Designing a minibinder against a Cytophagales peroxiredoxin

The target was a thioredoxin-dependent peroxiredoxin from Cytophagales.

Target sequence: MKKLITIFALFFLITSAKAQLPEKAEDISPLLIGEKIPSASISTIDGKMIASTELFNGQKTILIFYRGGWCPYCNTQLGQLQSIEGDLIKMGYQIVAVSPDTPEKLRESLEKNKLTYTLLADNSGSLAKAMGIAFKAPANYEKRLKAIQGEEAELHLPVPSVFIVGKEGDILFEYINPNYKVRISSNLLLTAAAAVGN

Starting binder sequence: MAAVRVPRLGRREAEIAFSPGGRPRLSPRKRRLLIEIVRELAKSPGAYVAFLLDDGSVVYSSSSNSELVEREIERLARRR

Computed backbone of the complex, before any changes:
Amino acid sequence: MKKLITIFALFFLITSAKAQLPEKAEDISPLLIGEKIPSASISTIDGKMIASTELFNGQKTILIFYRGGWCPYCNTQLGQLQSIEGDLIKMGYQIVAVSPDTPEKLRESLEKNKLTYTLLADNSGSLAKAMGIAFKAPANYEKRLKAIQGEEAELHLPVPSVFIVGKEGDILFEYINPNYKVRISSNLLLTAAAAVGN
Amino acid sequence: MAAVRVPRLGRREAEIAFSPGGRPRLSPRKRRLLIEIVRELAKSPGAYVAFLLDDGSVVYSSSSNSELVEREIERLARRR
Repeated sequence: MKKLITIFALFFLITSAKAQLPEKAEDISPLLIGEKIPSASISTIDGKMIASTELFNGQKTILIFYRGGWCPYCNTQLGQLQSIEGDLIKMGYQIVAVSPDTPEKLRESLEKNKLTYTLLADNSGSLAKAMGIAFKAPANYEKRLKAIQGEEAELHLPVPSVFIVGKEGDILFEYINPNYKVRISSNLLLTAAAAVGN
Repeated sequence: MAAVRVPRLGRREAEIAFSPGGRPRLSPRKRRLLIEIVRELAKSPGAYVAFLLDDGSVVYSSSSNSELVEREIERLARRR
């Protein structure tokens, strides 16, 4: 009788997806290993709107979320990813890096860092929010982010994250760091890509 | 039995998930991955890292449990 009541309480579905963004990077609730990348409207570097699920289905993917081309730690990470791109492609991966930057800012990042992999604009944060990695932007970023995300937007940042996504869109590996100054090492990323991508 | 936890960065404990009735065996590539994760967390303990094991269970860690993950990795390594 008591165990049956506990089972009923535990059977209560956990459904969420409410729009309230966490106040702190540490308070995010990312999608779990084995979940599928959600469908969200994002933009190519040319400004064309696409559904995120069209990119990941049938293609194993290194999916990276970063804060934007204004962030020096992000630029270092983008350059390091470029230096190992060849190894990742040889393993069968495509590489996709996503940020709240506009398509115009993405073109600046491509040129500045001499990148050959895909940059996508998640300017509204639709994908980062659905992934559970977005949080409210701290006040000290307000001026910069209003210029990028819009004067009337709810200002947000993604927690820097790396996902390895299987051919069916399922999450196979996560590296998520609320400390935006620290990024996954090339050694760990290459080791993970070799281990989970079969 | 596989254990799954809802991750919340900075508050979640790392957990090693096991097949029912036994201890998981790691492929060489998955073992190398665990070793690299431990090295990474030793240098930068704030990251949440997770991946899928061959039996469908999940390994994940948080900064509050990196010592636990190290002990479990060492325990699994001794099974050879």

Every structure and binding outcome described here was computed, and none was measured.

Variant 1. The binder received P7Y+R11L+E36D. Pro7 and Arg11 had no steady target contact, while helical Glu36 lay against target Thr191. The modelled interaction got much weaker, so the starting design remained the current lead. Leu11 reached target Ile28, Pro30 and Pro178, but the shorter Asp36 only grazed Thr191, and binder Leu33 lost target Phe173. Looser helix packing may have outweighed the new loop contacts.

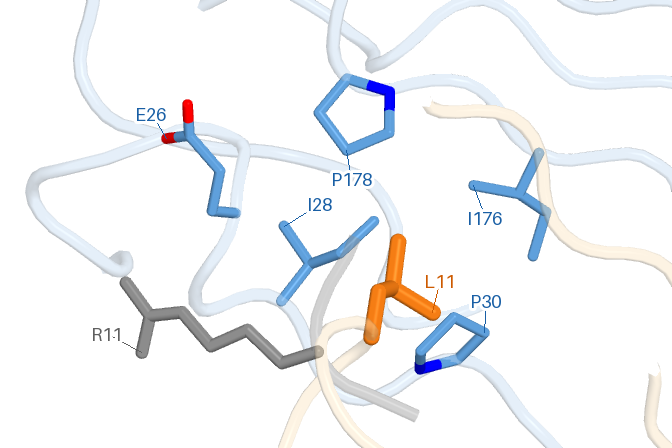
R11L near target Ile28, Pro30 and Pro178, with the old binder laid onto the new pose, the old side chain gray, the new one orange and target residues blue. Only one of the repeated predictions is pictured each time, with dashes for its possible hydrogen bonds; only those that persist from model to model count as bonds in the text.

Variant 2. In V6R+G10R+E36R, loop residue Val6 had brushed target Leu32, Gly10 had no steady partner, and Glu36 had touched target Thr191. The combination was predicted to be beneficial and became the current lead. Arg6 formed a salt bridge with target Glu35 and lay against Leu31 and Leu32. Arg10 paired with target Asp27 and made a backbone hydrogen bond to Glu26, while Arg36 retained Thr191. Positive charge probably suited this acidic patch, though no substitution was tested alone.

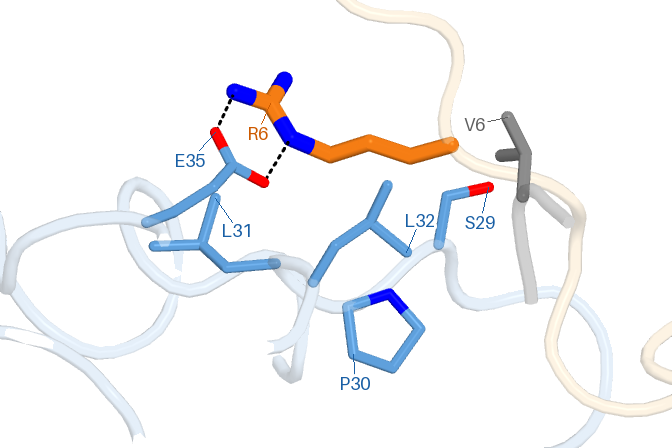
V6R beside target Ser29, Leu31, Leu32 and Glu35.

Variant 3. R8F+L9A+F51Q altered Arg8, salt-bridged to target Asp27; Leu9, nestled among target Ile28, Pro30, Ile176 and Pro178; and strand residue Phe51, against target Phe173. This was computed to be strongly unfavorable. The pose shifted, Phe8 took over Leu9's site, and Arg6 lost its salt bridge. Gln51 hardly reached Phe173, suggesting that a polar amide replaced the aromatic ring poorly.

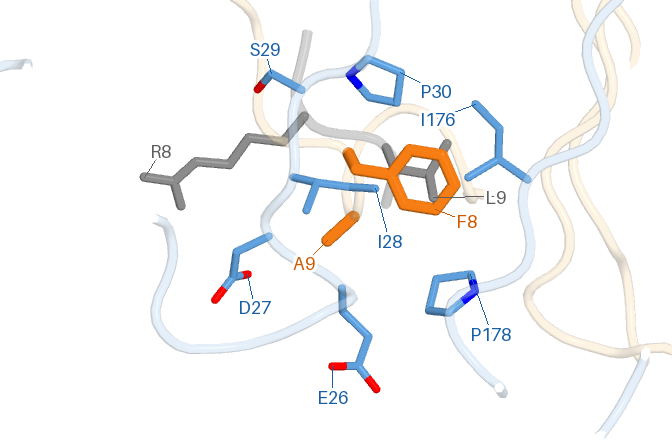
R8F and L9A near target Asp27, Ile28, Pro30, Ile176 and Pro178.

Variant 4. Next came R12K+E40I+L52I. Arg12 had bound target Glu174 and the Pro30 backbone, Glu40 had rested on target Asn187 and Leu188, and Leu52 had paired backbones with target Leu172. The prediction was severely deleterious, with no reliable binding arrangement. Lysine offers fewer hydrogen bonds than arginine, and isoleucine branches nearer the backbone than leucine, but the cause stayed uncertain.

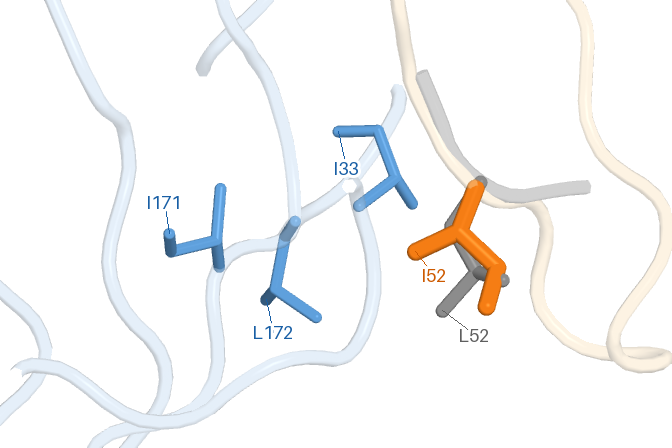
L52I beside target Ile33, Ile171 and Leu172.

Variant 5. R6K+R8I+A47N replaced the arginines paired with target Glu35 and Asp27, plus an alanine touching target Tyr175 and Asn177. The modelled interaction weakened greatly. Asn47 hydrogen-bonded to both neighbors, but the pose moved: Ile8 displaced Leu9 from target Ile28, and Arg5 took over Lys6's expected partners. As in variant 3, a hydrophobic residue at position 8 seemed to pull the loop out of register.

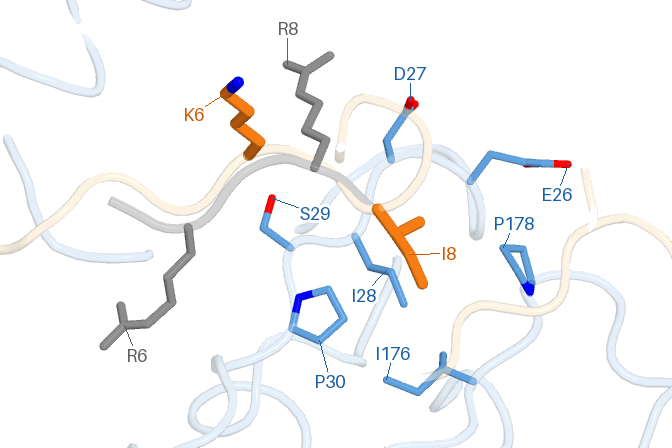
R8I and R6K near target Asp27, Ile28, Ser29 and Pro30.

Variant 6. V4A+R36L+V58L changed Val4, which skimmed target Leu32 and Glu35; Arg36, on target Thr191; and Val58, on target Ile33. The computed effect was unfavorable. Leu36 added contacts with target Asn187 and Leu188, and Leu58 kept Ile33, but binder Arg12 lost its salt bridge and Lys30 a hydrogen bond. The extra hydrophobic contact apparently did not repay those losses.

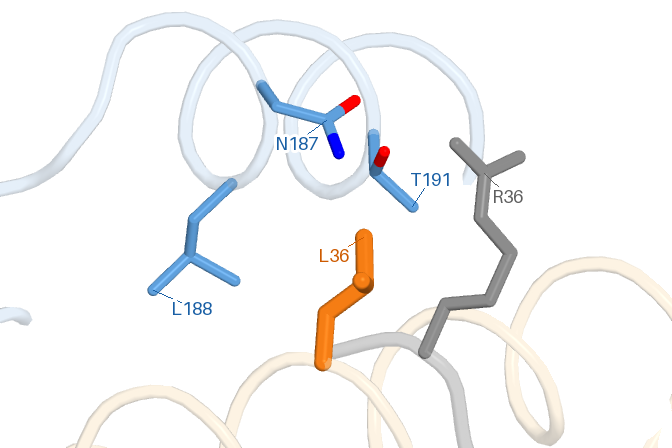
R36L beside target Asn187, Leu188 and Thr191.

Variant 7. R36A+I37L+P45D involved Arg36 on target Thr191, Ile37 against target Leu188, Thr191 and Ala192, and Pro45, which touched target Val182 and hydrogen-bonded through its backbone to Asn177. A much weaker modelled interaction resulted. Ala36 still reached the target helix, but Leu37 and Asp45 made only glancing contacts. Isoleucine's shape and proline's rigidity may both have mattered.

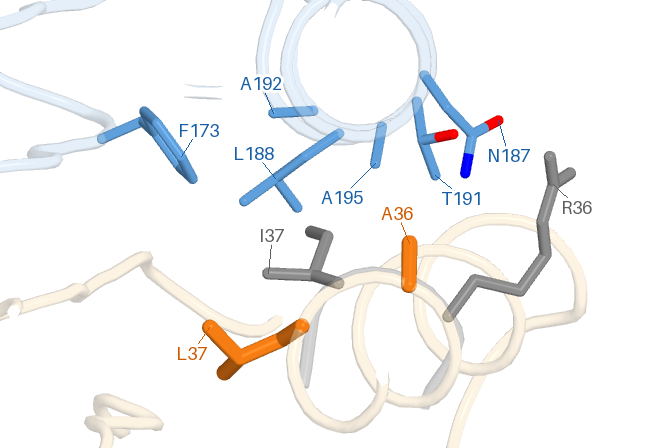
I37L and R36A facing target Leu188, Thr191 and Ala192.

Variant 8. In L9R+A47I+A50R, Leu9 had occupied the site around target Ile28, Ala47 had touched target Tyr175 and Asn177, and Ala50 had met target Ile33 while pairing backbones with Glu174. These substitutions were predicted to be highly deleterious, and no trustworthy pose emerged. Charge in a hydrophobic site, or bulk replacing closely packed alanines, could have been responsible.

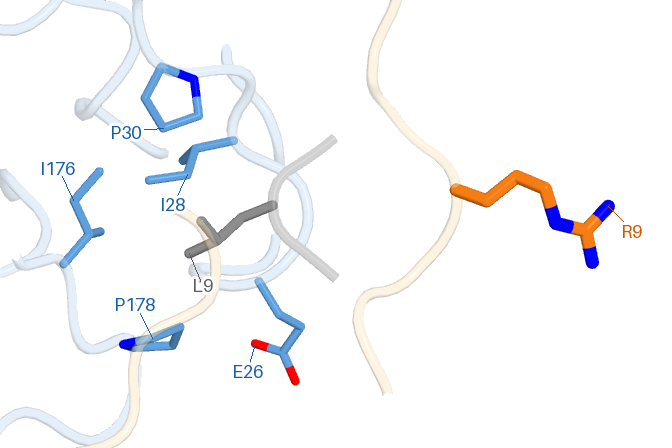
L9R near target Ile28, Pro30, Ile176 and Pro178, with the variant laid onto the earlier design's pose.

Variant 9. I16V+F18V+A47G shrank two residues without steady target contacts, along with Ala47 beside target Tyr175 and Asn177. The modelled interaction got stronger, making this the current lead. Both valines stayed off the interface, and Gly47 only brushed the target. The contacts did not explain the gain, though glycine's flexibility might have eased entry into the adjoining binder strand.

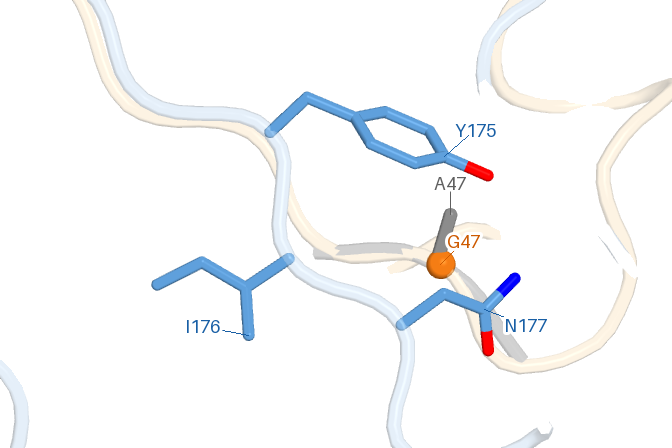
A47G beside target Tyr175, Ile176 and Asn177.

Variant 10. V49P+F51V+L52M fell within that strand, where Val49 touched target Phe173 and Tyr175, Phe51 touched Phe173, and Leu52 touched target Ile33 and paired with Leu172. The result was computed to be very unfavorable, and the binder could not be placed with confidence. Proline lacks a backbone amide hydrogen and plausibly disrupted the strand, while Val51 removed an aromatic ring.

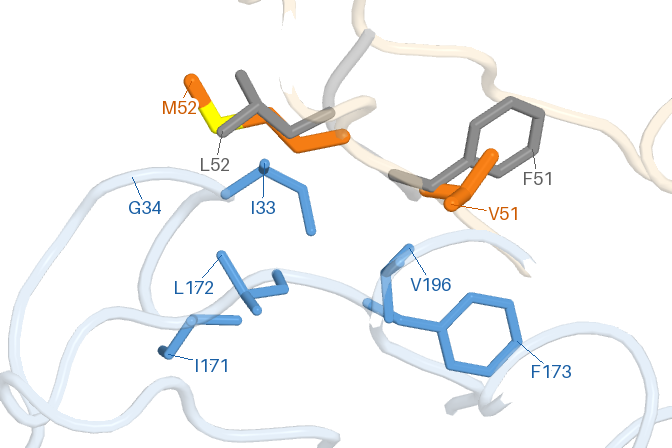
L52M and F51V near target Ile33, Leu172 and Phe173.

Variant 11. R10G+R36E+G47A restored three starting residues. Arg10 had paired with target Asp27, Arg36 had touched target Thr191, and Gly47 had skimmed target Tyr175 through Asn177. The modelled interaction became far weaker. Glu36 hydrogen-bonded to target Asn187 and Ala47 regained its packing, but Gly10 could form no salt bridge. That loss was a plausible contributor, inseparable from the other reversions.

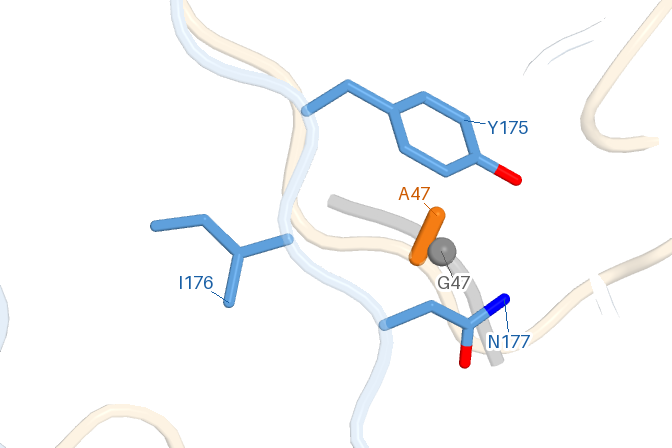
G47A beside target Tyr175, Ile176 and Asn177.

Variant 12. R12Y+K30N+Y60F changed three residues hydrogen-bonded to the target backbone, at Pro30, Ala195 and Ile33 respectively; Arg12 also paired with target Glu174. Together they were predicted to be deleterious. Tyr12 made only faint contacts, and Asn30 and Phe60 had no steady ones. Asparagine was probably too short, and phenylalanine lacked the hydroxyl needed for the bond.

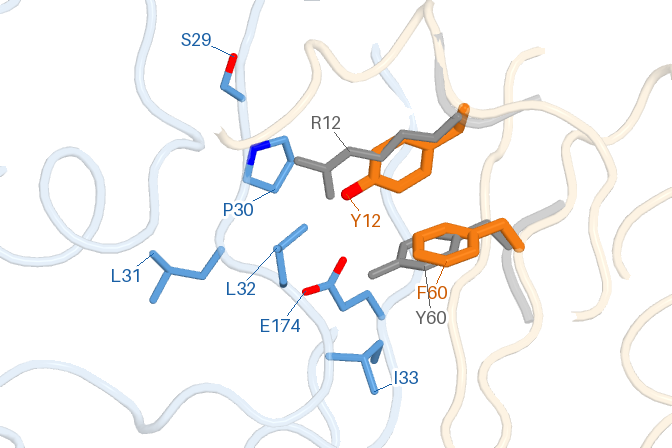
R12Y and Y60F near target Pro30, Ile33 and Glu174.

Variant 13. In R11E+L34A+S62N, only Leu34 had reached the target, lightly, at Ala195. The change was computed to be favorable, and this variant became the current lead. None of the new residues made steady contact, although binder Tyr48 moved from target Pro178 onto Glu174 and Ile176. Any benefit was probably indirect, and the contacts left its source unclear.

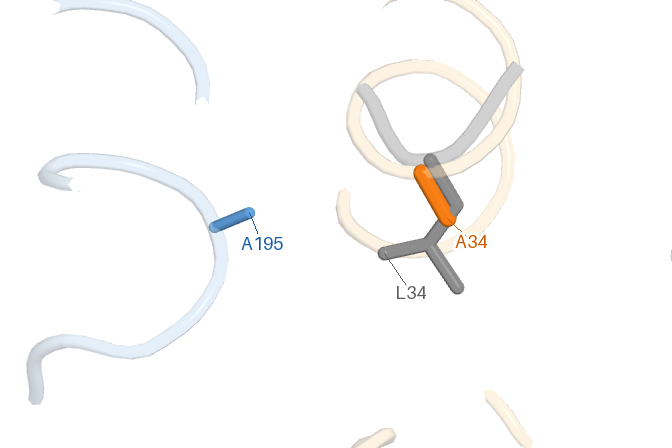
L34A near target Ala195.

Variant 14. L9Q+E40K+L41A altered Leu9, on target Ile28, Ile176 and Pro178; Glu40, on target Asn187 and Leu188; and Leu41, on target Tyr175 and Leu188. The modelled interaction weakened sharply. The pose shifted, all three positions lost steady contact, and neighboring loop arginines gave up contacts too. Removing two hydrophobic anchors likely loosened both loop and helix.

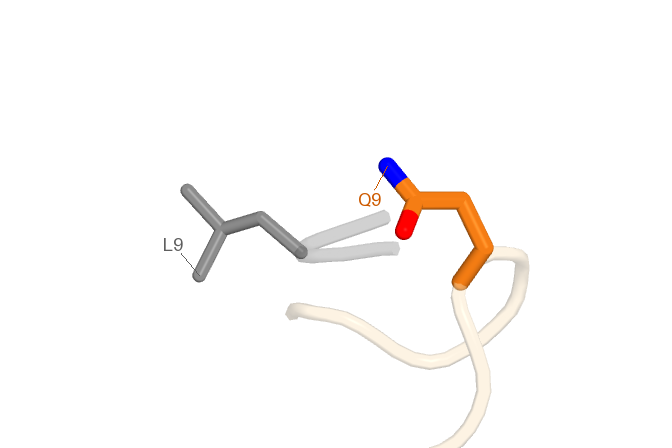
L9Q, with the old binder laid onto the new pose and no target residue near enough to draw.

Variant 15. R6Y+E40L+Y48R replaced Arg6, salt-bridged to target Glu35; Glu40, on target Asn187 and Leu188; and Tyr48, on target Glu174 and Ile176. The set was predicted to be neutral, so the current lead stood. Tyr6 kept the packing and hydrogen-bonded to Glu35, Leu40 kept both partners, and Arg48 preserved the backbone bond to Ile176. These positions appeared tolerant, though opposing effects could have cancelled.

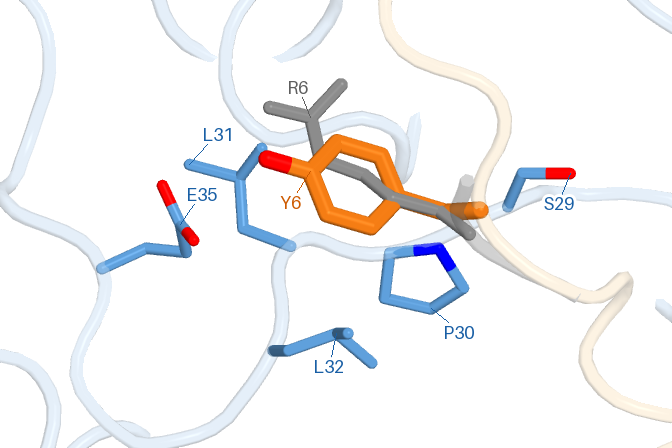
R6Y beside target Ser29, Leu31, Leu32 and Glu35.

The best design overall was variant 13, with far stronger predicted binding than the start and a confidently modelled interface. It carried V6R+G10R+R11E+I16V+F18V+L34A+E36R+A47G+S62N.

Final binder sequence: MAAVRRPRLREREAEVAVSPGGRPRLSPRKRRLAIRIVRELAKSPGGYVAFLLDDGSVVYSNSSNSELVEREIERLARRR

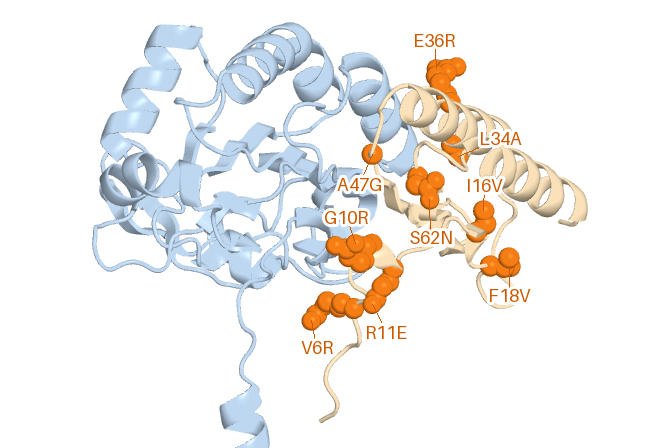
The whole final complex, with the target pale blue, the binder pale orange and side chains differing from the start shown as orange spheres.

Because substitutions came in groups, preferences at single positions remained inferences. In the binder loop, the predictions favored Leu9 against target Ile28, Ile176 and Pro178, flanked by arginines at 8, 10 and 12 to meet target Asp27 and Glu174. Position 6 suited a large side chain able to bond with target Glu35, either arginine or tyrosine.

Along the target strand from Leu172 to Ile176, the predictions favored unbroken backbone pairing through binder positions 48, 50 and 52, with flexible Gly47, small Ala50, and hydrophobic Val49 and Phe51 covering target Phe173. Against the target helix they favored nonpolar Leu33, Ile37 and Leu41, with long, basic Lys30 and Arg36. They disfavored designs with a hydrophobic residue at 8, a small or polar one at 9, added bulk at 47 or 50, proline in the pairing strand, or fewer hydrogen bonds to the target backbone.